The target is the sporulation protein SsgA, numbered straight along the chain shown: MHALTTPITMRLITGERHTRDLDVAWSYRPDDPCVISLDFRGSGSDAVWELSRDLLAAGVRTPAGEGDVHVSPFDGTRTLIALGGVEGVALLAVRTEELDRFLAATDELVPAGSEHSRIDWDHDLARLLAG

The starting binder is a nanobody, also numbered straight along its chain: QVQLQESGGGLVQAGGSLRLSCAASGRTFSIRIVGWFRQAPGKEREFVAAVQWLGSNTYYADSVKGRFTISRDNAKNTVFLQMNSLKPEDTAVYYCAGVARRRGSDDGGTDTYWGKGTQVTVSS

Here is the predicted structure of the unmutated complex.
């Protein structure tokens, strides 16, 4: 099973009427089925963010937050993702259609609700006992 | 990345019951398994019970089977240890431990996180 990786343009909101488009690599690995990675390194940053798949799916429909990440509908066509870090909050808009398409592709690999089937209980138990 | 906090410890008479809680915070979506360990004075830390974070698998040390039950509340990011038929030998500091996917790991690496512990004392 191969990792799913796709470039998606996100719009960084830097001020009133000021934005910058970023090419962001979105990826999903079936062996880490609850996580979606956003890799900003191709846009001149060294940041990689890991987000909950469930949070993203919920945030498309209604505002949702978890720790440093907040996701909400922005307008009729875009979803807003707020990433809070030490240096402040990055506000990023992404086309909802593209986000939905990516989420659907991840669901084809590992359906929501079936994530446990990709988790190796014996391996995780051994790690816990070794620690 | 992940913080674990135990609660619910205390003093209880032999034969009694106590419920411990382990509340997880931070990157809780990265957690794979949570377990309980205990350490009595002068003894090595020993495993008690574990539960799968996503799923229903559990595992118990032989010394607690039939008396202790581990469970998880999906809505609260909290793992419970229900301890029944307590014995003086169960007296210990109880620790919550979790294994979670390391942030930024390309190889599936994990780290183990520990709570500070909660004292359980069973009087005879």
């Amino acid at each position: 099973m191969h990792a799913l990786t796709t470039p998606i343009t996100m719009r960084l909101i830097t001020g009133e009427r000021h934005t910058r488009d970023l090419d962001v690599a979105w990826s999903y690995r079936p062996d880490d089925p609850c996580v979606i990675s956003l890799d900003f390194r191709g846009s001149g940053s060294d940041a990689v963010w890991e987000l909950s798949r469930d949070l993203l799916a919920a945030g498309v429909r209604t505002p949702a937050g978890e720790g440093d990440v907040h996701v909400s509908p922005f307008d009729g066509t875009r979803t807003l993702i707020a990433l809070g870090g030490v240096e402040g909050v990055a506000l990023l808009a992404v086309r909802t259609e593209e986000l939905d398409r990516f989420l659907a592709a991840t669901d084809e690999l590992v359906p929501a609700g079936s994530e446990h089937s990709r988790i190796d209980w014996d391996h995780d138990l051994a790690r816990l006992l070794a620690g | 990345q992940v913080q674990l906090q135990e609660s619910g410890g205390g003093l209880v008479q032999a034969g009694g019951s106590l419920r411990l809680s382990c509340a997880a915070s931070g990157r809780t979506f990265s957690i794979r398994i949570v377990g309980w360990f205990r350490q009595a004075p002068g003894k090595e830390r020993e495993f008690v019970a574990a539960v799968q974070w996503l799923g229903s698998n559990t595992y118990y040390a032989d010394s607690v089977k039939g008396r202790f039950t581990i469970s998880r509340d999906n809505a609260k990011n909290t793992v419970f240890l229900q301890m029944n038929s307590l014995k003086p030998e169960d007296t210990a500091v109880y620790y919550c431990a979790g294994v979670a996917r390391r942030r930024g790991s390309d190889d599936g690496g994990t780290d183990t996180y520990w709570g500070k512990g909660t004292q359980v004392t069973v009087s005879s």

Structures and effects alike are computed, not measured: each reported effect rests on how a structure prediction model scores the interface.

## Trial 1: F29S + Y59F

What happens if the binder gives up an aromatic ring in CDR1 and a hydroxyl in CDR2? In the starting design, F29 lies against the target's strand residues V35, L51 and S52, while Y59 rests on L125 in a helix.

By the score, almost nothing changes: the variant roughly ties with the baseline, which stays as it is. S29 makes only light contact with the strands, and F59 still covers L125. Y59's hydroxyl has no listed bond to the target, which probably explains why F59 keeps its contact.

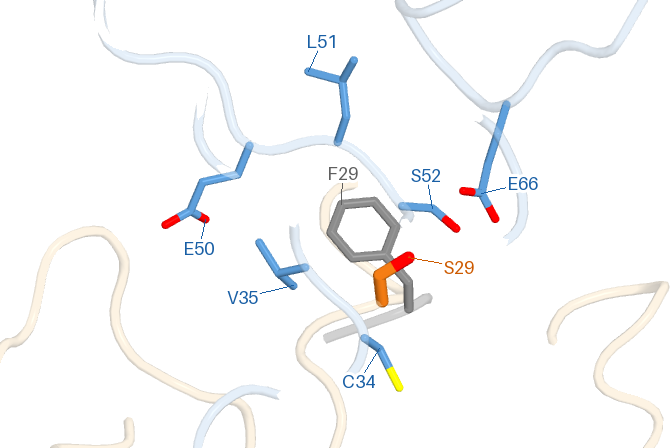
Close-up of F29S near the target's V35, E50, L51 and S52, with the old side chain gray, the new one orange and the target's residues blue. Throughout, dashed lines are the polar contacts of just the one model drawn; only those that persist from model to model count as bonds in the text.

## Trial 2: A50L + R101P

Can CDR2 take a larger greasy side chain while CDR3 exchanges an arginine for proline? A50 only grazes W121, L125 and L128 on the target's helix. R101 forms a salt bridge with the target's D32, though it also sits near the like-charged R29.

The variant is far inferior by the score, and the baseline stands. The model finds no placement it trusts, so there are no new contacts to read. One likely factor is charge: proline cannot replace the salt bridge to D32.

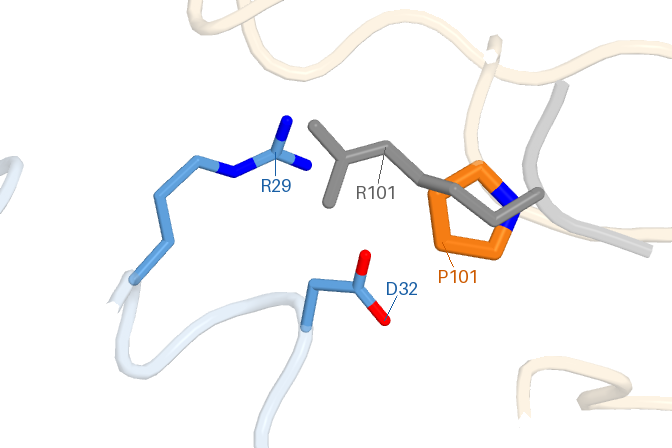
Close-up of R101P beside the target's R29 and D32.

## Trial 3: T28R + D107T

How does the site respond to a long, positive side chain in CDR1, combined with the loss of a negative one in CDR3? T28 hydrogen-bonds to the target's E66, and D107 lies close to R29 with little real contact.

Predicted binding is weaker, so neither replacement is kept. The model offers no reliable arrangement, and the contacts leave the cause open. Charge alone raises no obvious objection to an arginine opposite E66.

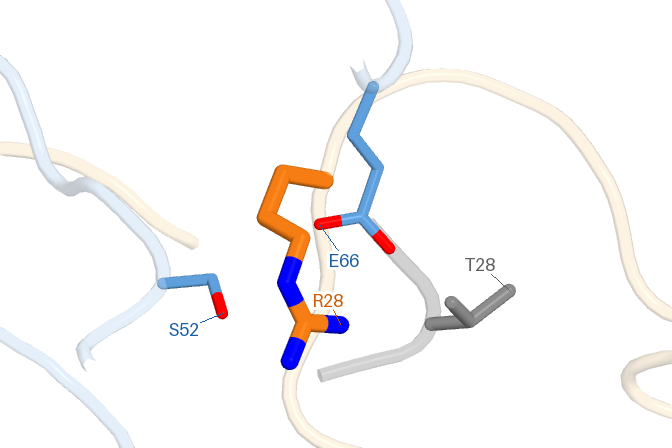
Close-up of T28R, laid onto the earlier design's pose, near the target's S52 and E66.

## Trial 4: I33F + L54Q

Would a ring serve CDR1 better than a branched aliphatic chain, with an amide placed in CDR2? I33 nestles among the target's W121, D124, L125 and L128, and L54 touches C34.

In silico, this variant underperforms by a wide margin, and the baseline carries on unchanged. No trustworthy placement emerges. Perhaps the bulkier ring does not fit the space I33 fills, but the paired L54Q prevents a firm verdict.

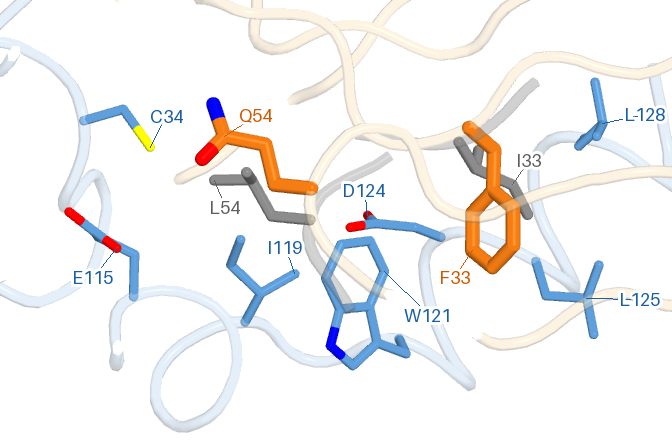
Close-up of I33F and L54Q with the target's C34, W121, D124, L125 and L128.

## Trial 5: L54Q + T112H

What if L54Q returns with a different partner, a histidine in CDR3? L54 again starts against the target's C34, and T112 only brushes R127.

There is a predicted loss, and the baseline remains. Once more the model cannot settle the binder with confidence. Glutamine's polar side chain is probably a poorer match for leucine's greasy contact, although T112H may share the blame.

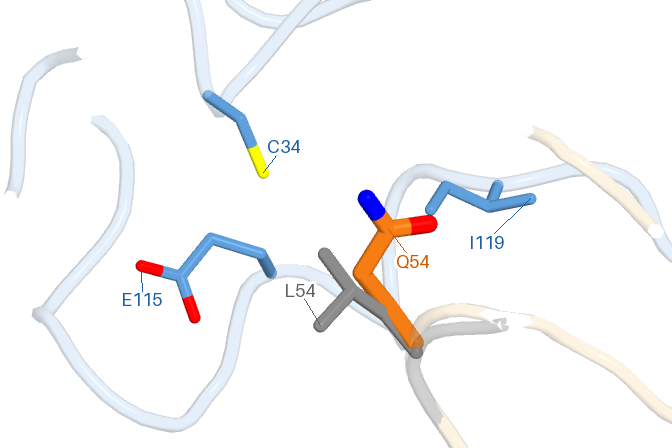
Close-up of L54Q, laid onto the earlier design's pose, with the target's C34, E115 and I119.

## Trial 6: F29R + N57R

Could two arginines, one in CDR1 and one in CDR2, find useful partners? F29 covers the target's V35, L51 and S52, and N57 leans on W121.

The predicted loss is large, and both replacements are dropped. No dependable placement is available to show where the arginines go. Since F29S roughly ties, losing the ring may matter less than putting a bulky charge beside V35 and L51.

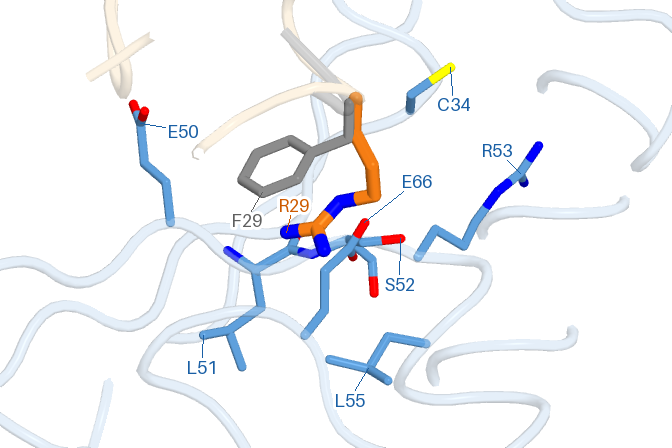
Close-up of F29R, laid onto the earlier design's pose, with the target's E50, L51, S52 and E66.

## Trial 7: R103Y + T112L

What does CDR3 do with a tyrosine in place of one arginine and a leucine in place of a threonine? R103 sits lightly by the target's V48, W49 and E50, a strand segment, and T112 lightly by R127.

The variant outperforms the baseline in silico, so both replacements are carried forward. Y103's side chain now hydrogen-bonds to the backbone of V48 and E50 and lies against W49 and E50. L112 reaches G131, and Y59 gains contact with W121. Tyrosine's mix of aromatic ring and hydroxyl plausibly suits this strand, though the two replacements are not separated.

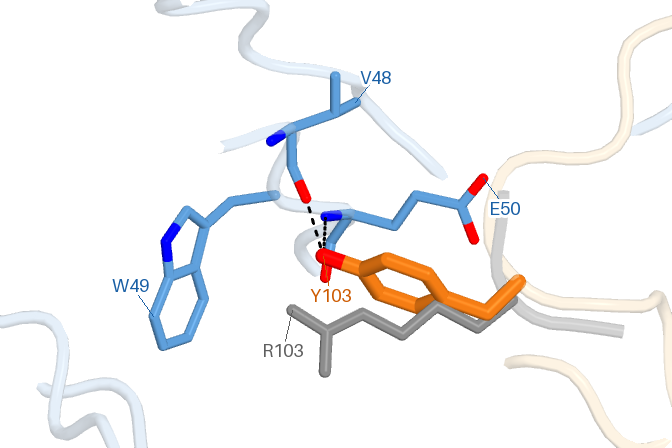
Close-up of R103Y with the target's V48, W49 and E50.

## Trial 8: G35N + Y59W

Is there room for a side chain at G35 in CDR1, and for a larger ring at Y59 in CDR2? G35 just meets the target's L128, while Y59 covers W121 and L125.

By the score the variant is far inferior, and the trial 7 design remains the baseline. The model gives no confident arrangement. Crowding is a reasonable suspicion, because both replacements add bulk where the binder faces the helix.

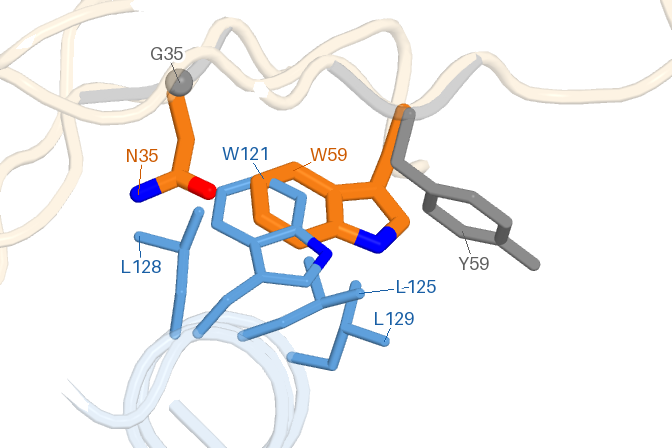
Close-up of Y59W and G35N, laid onto the earlier design's pose, with the target's W121, L125, L128 and L129.

## Trial 9: F29H + G104A

Can histidine stand in for F29 while G104 in CDR3 gains a methyl group? F29 now touches the target's V35, E50, L51 and S52, and G104's backbone hydrogen-bonds to E50.

Predicted binding is weaker, and the baseline holds. The whole binder shifts: H29 just meets E50, A104 has no lasting contact, and T28 loses its bond to E66. I33 and N57 both leave W121. With losses this widespread, the contacts cannot say which replacement is responsible.

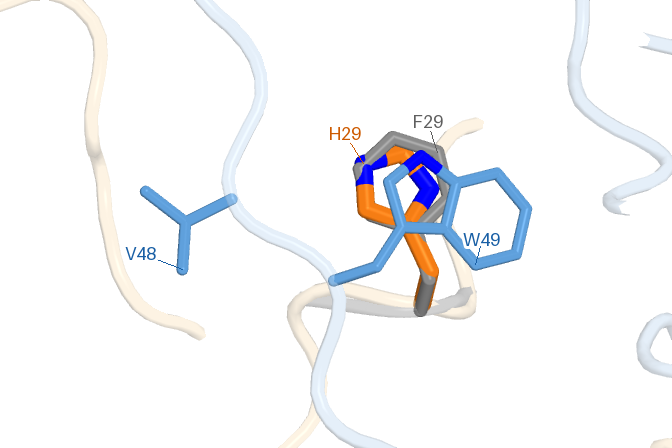
Close-up of F29H, with the old binder laid onto the new pose, near the target's V48 and W49.

## Trial 10: I33W + N57W

Do two tryptophans grip the helix better than an isoleucine and an asparagine? I33 contacts the target's W121, D124, L125 and L128, and N57 contacts W121.

The variant is inferior by the score, so the baseline is unchanged. Yet new contacts do appear: W33 hydrogen-bonds to D124 and keeps W121, W57 moves to H116, and L112 reaches R127 and L128. W33 no longer covers L125 or L128, perhaps because its larger ring fits less well there.

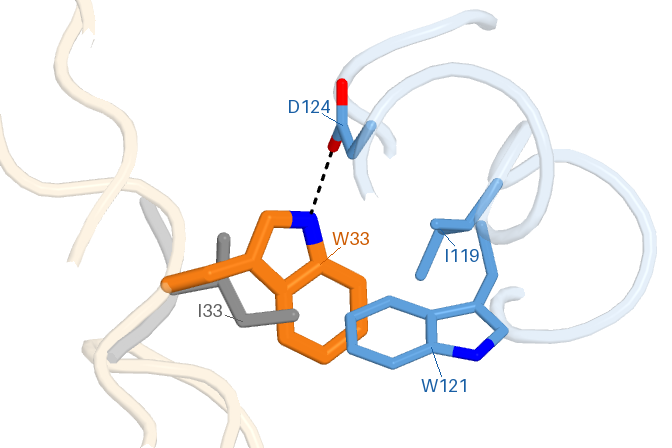
Close-up of I33W, with the old binder laid onto the new pose, near the target's I119, W121 and D124.

## Trial 11: L54D + V99S

What becomes of the interface when two greasy side chains, one in CDR2 and one in CDR3, turn polar? L54 lightly touches the target's C34, E115 and H116, and V99 sits against R127 and L128.

A predicted loss follows, and neither replacement is kept. D54 contacts H116, S99 holds nothing steadily, and the binder's R32 loses I119. The drop in greasy character is a likely contributor, especially where V99 had met L128.

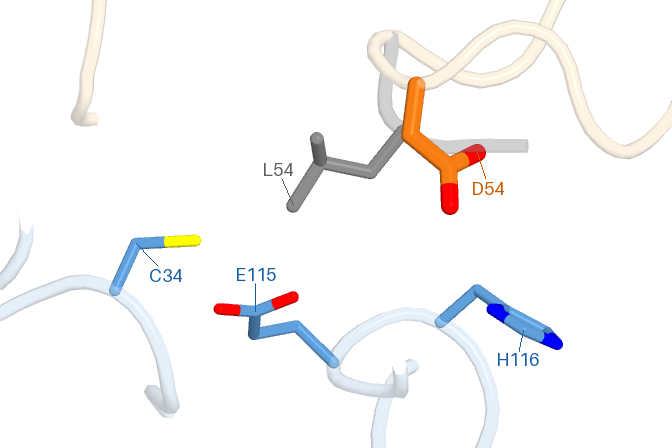
Close-up of L54D with the target's C34, E115 and H116.

## Trial 12: N57R + L112P

How does the baseline cope with an arginine at N57 and a proline at L112? N57 rests on the target's W121, and L112 on G131.

This variant underperforms in silico, leaving the baseline in place. The binder shifts, R57 finds no stable partner, and P112 touches L128. R27 gains a salt bridge with the target's D68, but T28 loses E66 and Y103 loses its bond to V48's backbone. The new charge pairing evidently does not offset the rest in the prediction, and the cause stays shared.

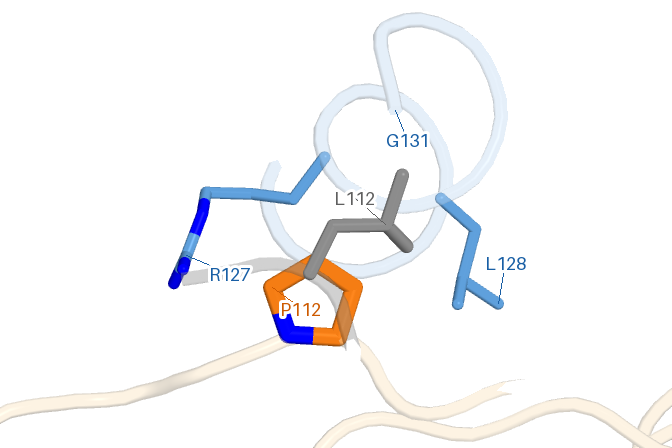
Close-up of L112P with the target's R127, L128 and G131.

## Trial 13: T28S + L112I

Do two conservative replacements, serine for threonine and isoleucine for leucine, leave the interface intact? T28 hydrogen-bonds to the target's E66, and L112 contacts G131.

Predicted binding is weaker, so the baseline stays. S28 keeps the bond to E66, while I112 contacts R127 instead of G131. Leucine and isoleucine are equally greasy, so polarity does not account for the change at 112, and these contacts explain the result only thinly.

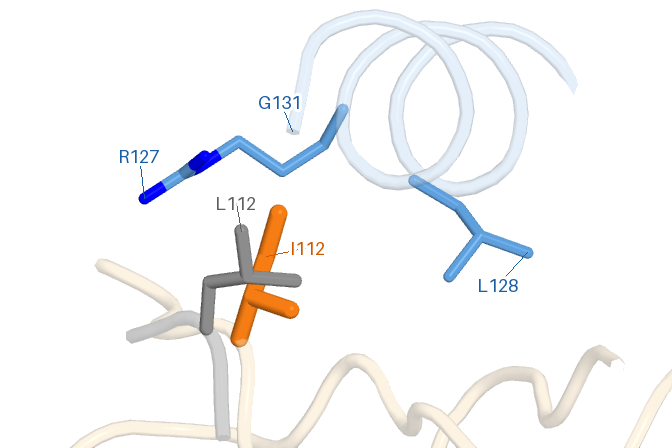
Close-up of L112I with the target's R127, L128 and G131.

## Trial 14: V51P + Y103H

Can histidine do tyrosine's work at 103, with a proline placed in CDR2? V51 barely meets the target's W121. Y103 hydrogen-bonds to the backbone of V48 and E50 and covers W49 and E50.

The variant is far inferior by the score, and Y103 stays. No placement is reliable enough to compare. Histidine's smaller ring, lacking the hydroxyl, may be a weak substitute, but V51P could be just as important.

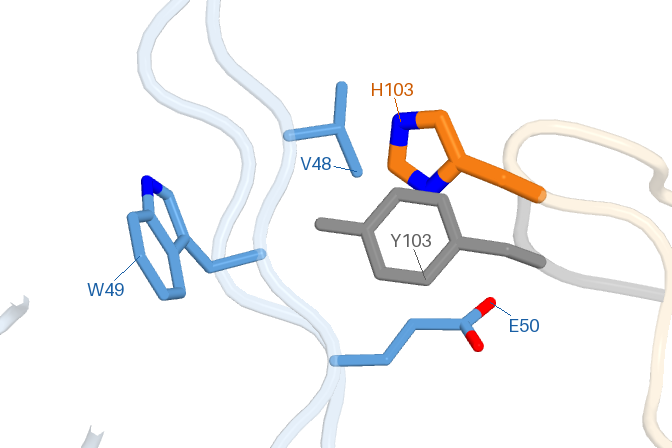
Close-up of Y103H, laid onto the earlier design's pose, with the target's V48, W49 and E50.

## Trial 15: G35F + R101Q

What if G35 takes on a large ring while R101 gives up its charge? G35 only skims the target's L128. R101 hydrogen-bonds to the backbone of D31 and lies against D32, with R29 nearby.

A large predicted loss results, and the baseline persists. The model again commits to no arrangement. Neutral glutamine probably suits the acidic D31 and D32 less well, though the bulk added at G35 is an equally open suspect.

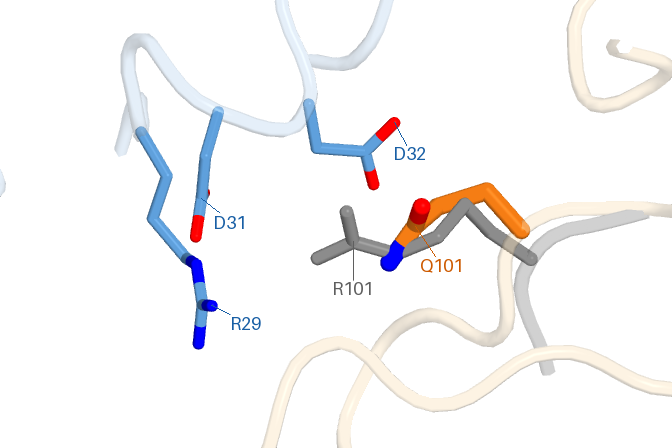
Close-up of R101Q, laid onto the earlier design's pose, with the target's R29, D31 and D32.

## Trial 16: L54F + N57T

How does CDR2 fare with a ring at 54 and a smaller polar side chain at 57? L54 lightly touches the target's C34, E115 and H116, and N57 contacts W121.

The variant is superior by the score, and both replacements join the baseline. F54 now covers C34, E115, H116, I119 and W121, and L112 adds L128. T57 has no steady contact, Y59 leaves W121, and T110 loses its bond to R127. F54's larger, greasy ring likely helps, though N57T is not tested apart from it.

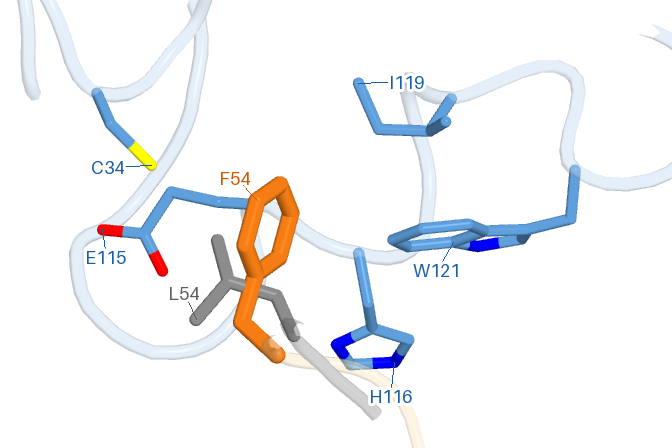
Close-up of L54F with the target's C34, E115, H116, I119 and W121.

The overall best is this last baseline, which carries R103Y, T112L, L54F and N57T. Its predicted binding is far stronger than the starting design's, and the model is moderately confident in the interface: QVQLQESGGGLVQAGGSLRLSCAASGRTFSIRIVGWFRQAPGKEREFVAAVQWFGSTTYYADSVKGRFTISRDNAKNTVFLQMNSLKPEDTAVYYCAGVARRYGSDDGGTDLYWGKGTQVTVSS

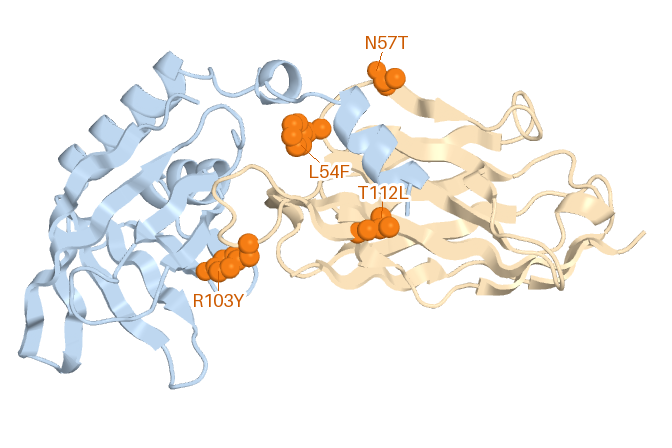
The whole final complex, with the target pale blue, the binder pale orange, and the side chains that differ from the start as orange spheres.

## What this target wants from a binder

The predictions favor a greasy, well-fitted CDR1 and CDR2 against the target's helix. I33 covers W121, D124 and L125, and both larger rings tried there score worse, each alongside another replacement. At 54, phenylalanine appears in a winning pair, while glutamine and aspartate appear only in losing ones. G35 is best left bare, since both variants that add a side chain there fall far behind.

Along the strands, the modelled interface favors tyrosine at 103, which can both stack and hydrogen-bond. F29 suits V35 and L51. Serine there roughly ties, whereas arginine and histidine occur in weaker pairs. T28 is worth keeping for its bond to E66, although T28S keeps that bond and still loses in its pair.

Positive charge belongs where the target is acidic: R27 pairs with E50, R32 with D32 and D124, and R101 with D32 and E50. Both variants that neutralize R101 score far worse. At 112, leucine is the favored choice over histidine, proline and isoleucine, again only as judged in pairs.

What to avoid, then, is polar or charged side chains at 54, extra bulk at 33 or 35, and the loss of charge at 101. Because every trial changes two residues at once, these remain leanings of the model, best checked one replacement at a time.